The target is a DUF1659 domain-containing protein from Acidaminococcaceae: MAAVMNVLKRSLNVSIARGEDADGNPVSKTYTYSNVKPDAEPAKMLAAGKALGSLFDNEVTGFVVVERSSLTEE

The starting binder is an antibody Fv: VH: EVQLVQSGAEVKKPGSSVKVSCKASGYTSTVYLLSWVRQAPGQGLEWMGEILPSIGSIYYAQKFQGRVTITADESTSTAYMELSSLRSEDTAVYYCARLELGENGERYWGQGTLVTVSS VL: NFMLTQPHSVSESPGKTVTISCTRSSGDIGENFVQWYQQRPGSAPTTVIYRNSNRPSGVPDRFSGSIDSSSNSASLTISGLKTEDEADYYCQSNDMDNPQVVFGGGTKLTVL

The site spans a target helix from K44 to L55, strand residues including Y31 and Y33, and loops around V36 and F56. Binder residues are marked heavy or light and numbered sequentially along each chain. Every structure and outcome here is a computed prediction, and nothing is measured in a laboratory.

Problem. Heavy I55, in CDR-H2, rests against target V36, M45 and A48. What does I55F do?

Solution. Predicted affinity falls sharply. The ring also reaches target L12 and Y33, but heavy I58 loses its hydrogen bond to target N35. The extra bulk may displace the loop. The starting design remains the parent, the best so far and the basis for the next step.

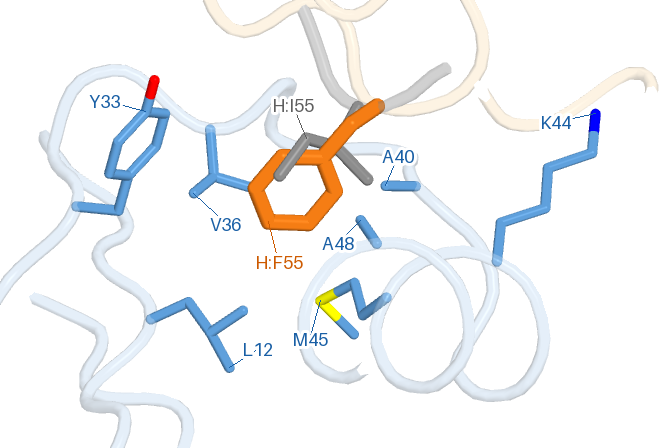
Heavy I55F, old side chain gray and new orange, with target residues including L12, Y33, V36, M45 and A48 in blue. Only one of the repeated predictions is pictured each time, with dashes for its possible hydrogen bonds; some don't hold up in repeat predictions, and the text doesn't count them.

Problem. Heavy G56 only grazes target N35 and K37. How does G56Y fare?

Solution. The prediction hardly moves, and the parent stays. Tyrosine lies against target K37, while light E31 loses its salt bridge to target R18, perhaps offsetting the new contact.

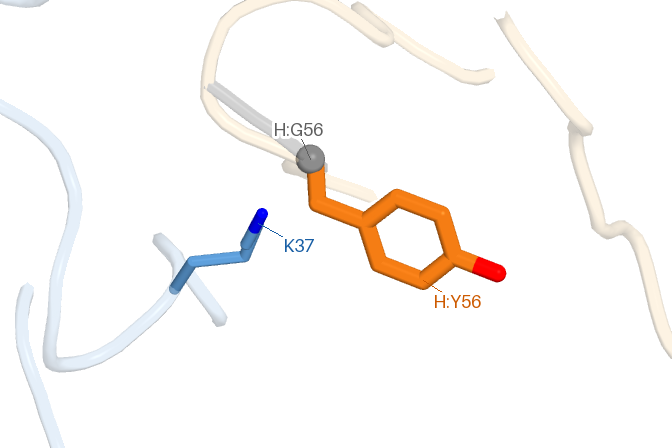
Heavy G56Y beside target K37.

Problem. Light P99, in CDR-L3, just brushes target T32. What follows from P99Q?

Solution. Predicted affinity holds about level. Glutamine hydrogen-bonds to the target T32 backbone and meets target Y33, but heavy-chain contacts with target S34 and N35 disappear. The trade appears even, and proline stays.

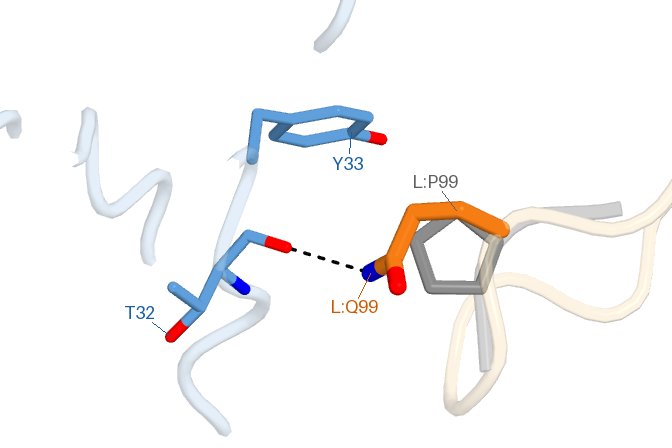
Light P99Q with target T32 and Y33.

Problem. Heavy S57 hydrogen-bonds to the target S34 backbone, and light N94 skims target L55. What about heavy S57T with light N94Y?

Solution. The modelled interface is about as good as before, and neither substitution is kept. Threonine contacts target Y33 and V36, and tyrosine meets target L55. Lost contacts with target S34 and N35 may cancel these additions.

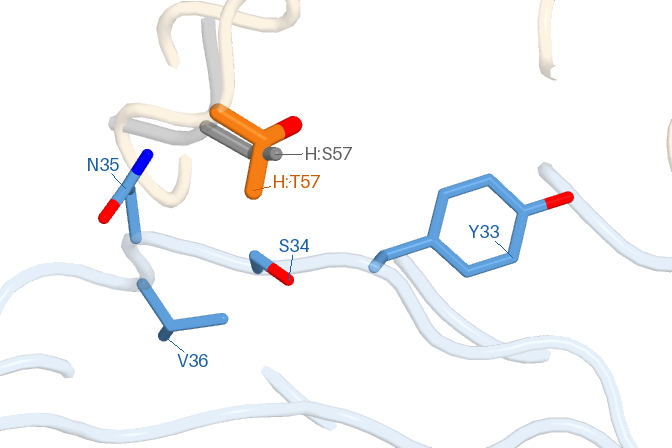
Heavy S57T with target Y33, S34, N35 and V36.

Problem. Light P99 still scarcely reaches target T32. What does P99H do?

Solution. The modelled interface improves, making this the parent. Histidine bonds to the target T32 backbone and lies against target Y33. Glutamine does both too, so contacts alone do not explain the difference, though a rigid ring may fit better beside tyrosine.

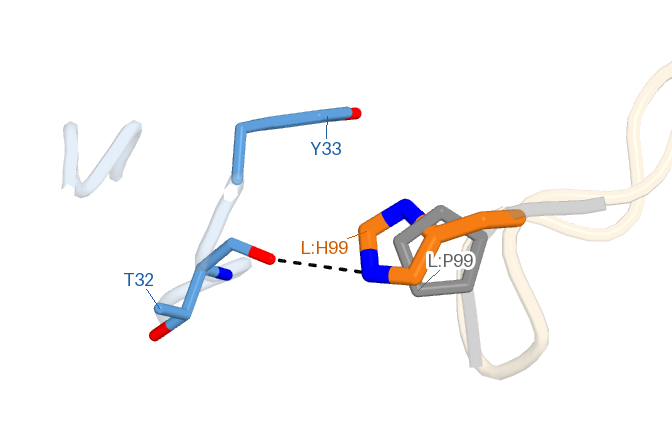
Light P99H with target T32 and Y33.

Problem. Heavy S54 has only glancing contact with target K37, K44 and A48. How does S54L fare?

Solution. Predicted affinity rises, and the substitution is carried forward. Leucine settles against target K44 and A48, plausibly covering the hydrocarbon stem of lysine and the methyl of alanine better than serine can.

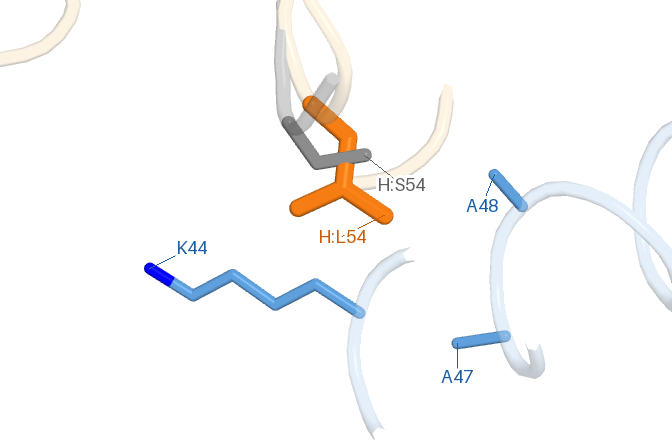
Heavy S54L with target K44, A47 and A48.

Problem. Heavy S57 bonds to the target S34 backbone, while light G30 has no lasting target contact. What follows from heavy S57V with light G30S?

Solution. By the model, this design is more likely to bind, and both substitutions enter the parent. Valine exchanges the hydrogen bond for nonpolar contact with target Y33 and V36. Light S30 still makes no steady contact, so valine is the likelier contributor, although this step does not separate them.

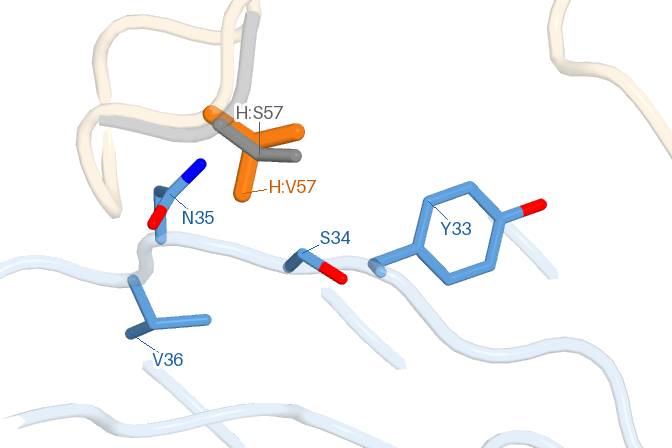
Heavy S57V with target Y33, S34, N35 and V36.

Problem. Heavy L52 touches its namesake, target L52. What happens with heavy L52W?

Solution. The modelled interface deteriorates, so leucine stays. Tryptophan adds target Y33 and A48, but heavy V57 loses target Y33 and heavy I55 loses target K44. The large ring probably crowds its neighbours.

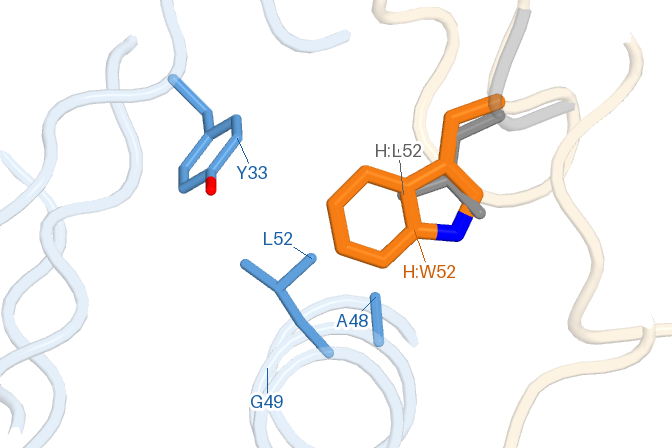
Heavy L52W with target Y33, A48, G49 and L52.

Problem. Heavy L54 covers target K44 and A48, and heavy V57 covers target Y33 and V36. What do heavy L54S and V57S do together?

Solution. Predicted affinity falls steeply, and the parent stands. Both serines merely skim the target, and CDR-H3 loses contacts with target S54 and L55. Removing two nonpolar contacts at once probably loosens the wider interface.

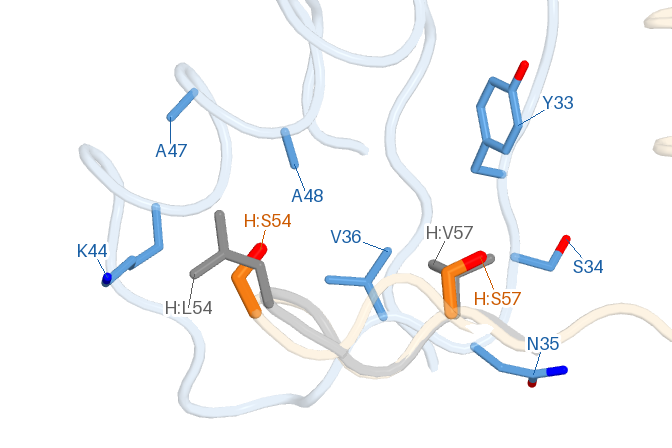
Heavy L54S and V57S with target residues including Y33, V36, K44 and A48.

Problem. Heavy L33 now only grazes target L55, while heavy L101 rests on target A51 and L55. How does heavy L33Y with L101V fare?

Solution. The model finds it far less likely to bind, and both are dropped. Tyrosine contacts target A51, L52 and L55, hydrogen-bonding to the backbone of the first two, while the shorter valine loses target L55. Several other heavy-chain contacts vanish. Crowding by tyrosine, lost reach, or both could be responsible.

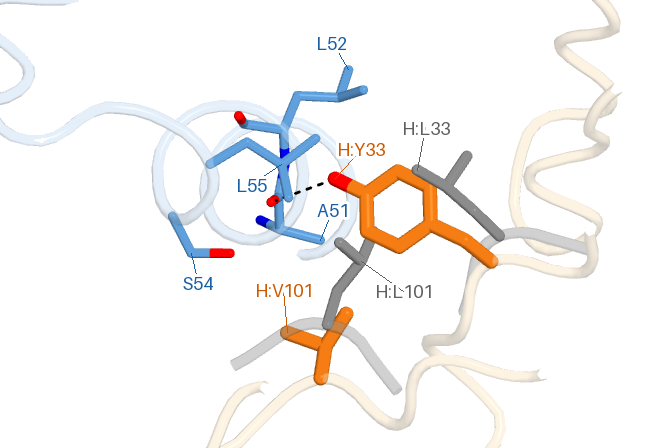
Heavy L33Y and L101V with target A51, L52, S54 and L55.

Problem. Heavy G56 still sits at the fringe of target N35 and K37. What about G56W?

Solution. Predicted affinity is essentially unchanged, and glycine stays. Tryptophan leans on target K37, but heavy P53 loses its backbone hydrogen bond to that lysine. As with tyrosine, a ring here seems to exchange one contact for another.

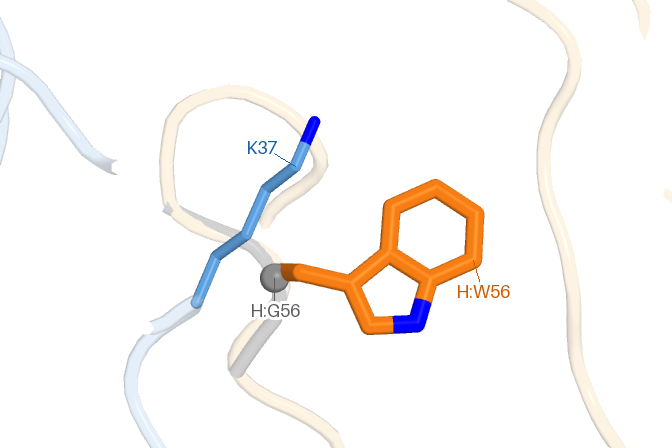
Heavy G56W beside target K37.

Problem. Light F33 lies across target L55, F56 and D57. What does F33H do?

Solution. The modelled interface holds about steady, and the parent is retained. Histidine keeps only target D57 but hydrogen-bonds to it, which may compensate for the lost nonpolar contact.

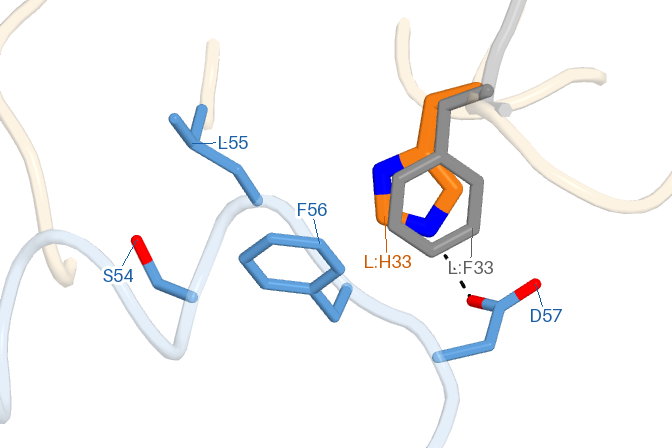
Light F33H with target S54, L55, F56 and D57.

Problem. Heavy V57 meets target Y33 and V36, and light M96 meets target Y31, L55 and F56. What follows from heavy V57T with light M96L?

Solution. Binding is about as likely by the model, so neither is adopted. Leucine keeps methionine's partners. Threonine loses target V36 but retains target Y33 and bonds to the target S34 backbone. Similar size probably makes each replacement tolerable.

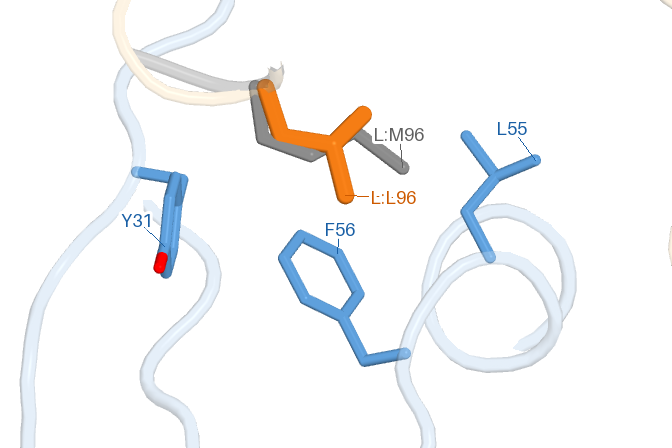
Light M96L with target Y31, L55 and F56.

Problem. Heavy L54 contacts target K44 and A48, and light F33 contacts target L55, F56 and D57. How does heavy L54S with light F33L fare?

Solution. There is little change in predicted affinity, and the parent stays. Serine only brushes the helix, and light L33 gives up target L55, which heavy L33 picks up. Heavy L54 may matter less once heavy V57 is present.

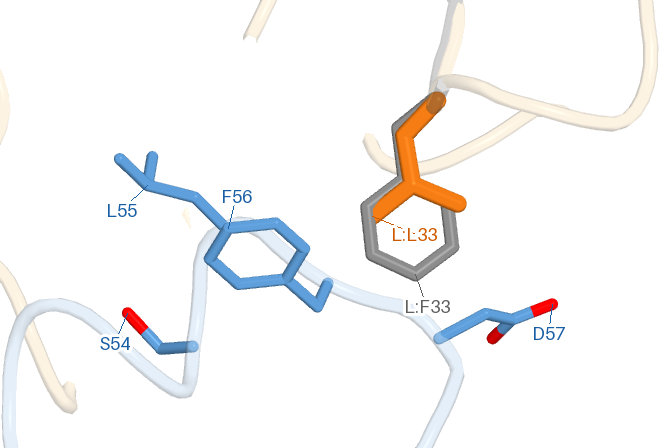
Light F33L with target S54, L55, F56 and D57.

Problem. The heavy P53 backbone bonds to target K37, and heavy V57 sits against target Y33 and V36. What do heavy P53S and V57G do together?

Solution. Predicted affinity falls, and neither is kept. Serine has no steady target contact, and glycine replaces valine's packing with a backbone hydrogen bond to target N35. Both may make the loop more flexible, and their separate costs are unknown.

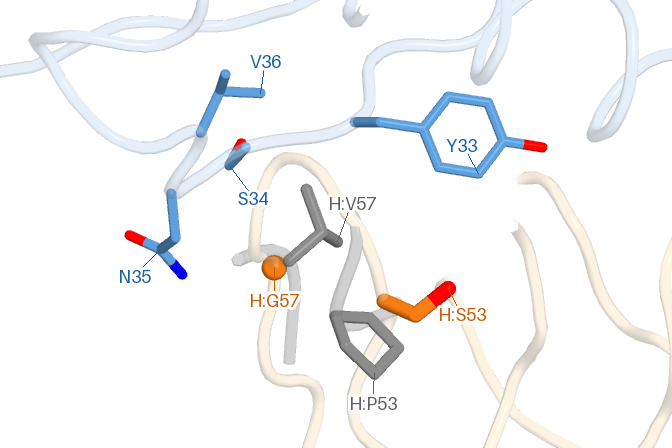
Heavy V57G and P53S with target Y33, S34, N35 and V36.

Problem. Light F33 spans target L55, F56 and D57. What does F33L do alone?

Solution. The modelled interface is comparable to the parent's, and phenylalanine stays. Leucine holds target F56 and D57, while heavy L33 again takes up target L55. An aromatic ring appears dispensable here.

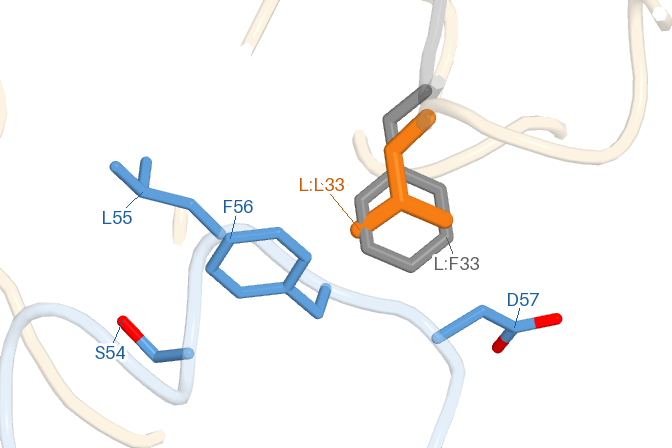
Light F33L beside target S54, L55, F56 and D57.

The best design overall carries heavy S54L and S57V with light G30S and P99H. Its interface is confidently modelled, and it is predicted to be far more likely to bind than the start: VH: EVQLVQSGAEVKKPGSSVKVSCKASGYTSTVYLLSWVRQAPGQGLEWMGEILPLIGVIYYAQKFQGRVTITADESTSTAYMELSSLRSEDTAVYYCARLELGENGERYWGQGTLVTVSS VL: NFMLTQPHSVSESPGKTVTISCTRSSGDISENFVQWYQQRPGSAPTTVIYRNSNRPSGVPDRFSGSIDSSSNSASLTISGLKTEDEADYYCQSNDMDNHQVVFGGGTKLTVL

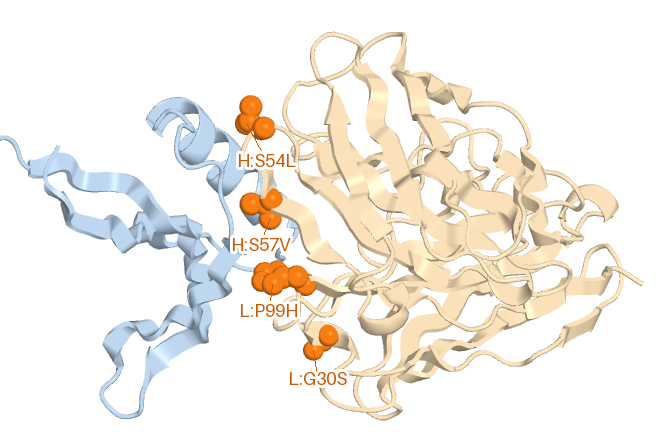
The final complex, target pale blue and binder pale orange, with side chains that differ from the start as orange spheres.

What does this target want? The predictions favor medium-sized aliphatic side chains in CDR-H2: heavy L52 against target L52, heavy L54 against target K44 and A48, heavy I55 among target V36, M45 and A48, and heavy V57 against target Y33 and V36. In paired substitutions, threonine is tolerated at heavy 57, as is serine at heavy 54 while the valine remains. At light 99, beside target T32 and Y33, histidine is favored over proline or glutamine.

Around target L55, the modelled interface rests on nonpolar heavy L101, light M96 and light F33, with leucine acceptable at either light position and histidine at light 33. Polar contacts include light D97 with target K29 and heavy Y59 with the target strand backbone, though no substitution tests them.

The predictions disfavor the large rings tried at heavy 52 and 55, serine at both heavy 54 and 57, and the heavy pairs L33Y with L101V and P53S with V57G. Rings at heavy 56 bring no computed gain. Touching more of the target is not enough, and the model appears to prefer side chains sized to the space available.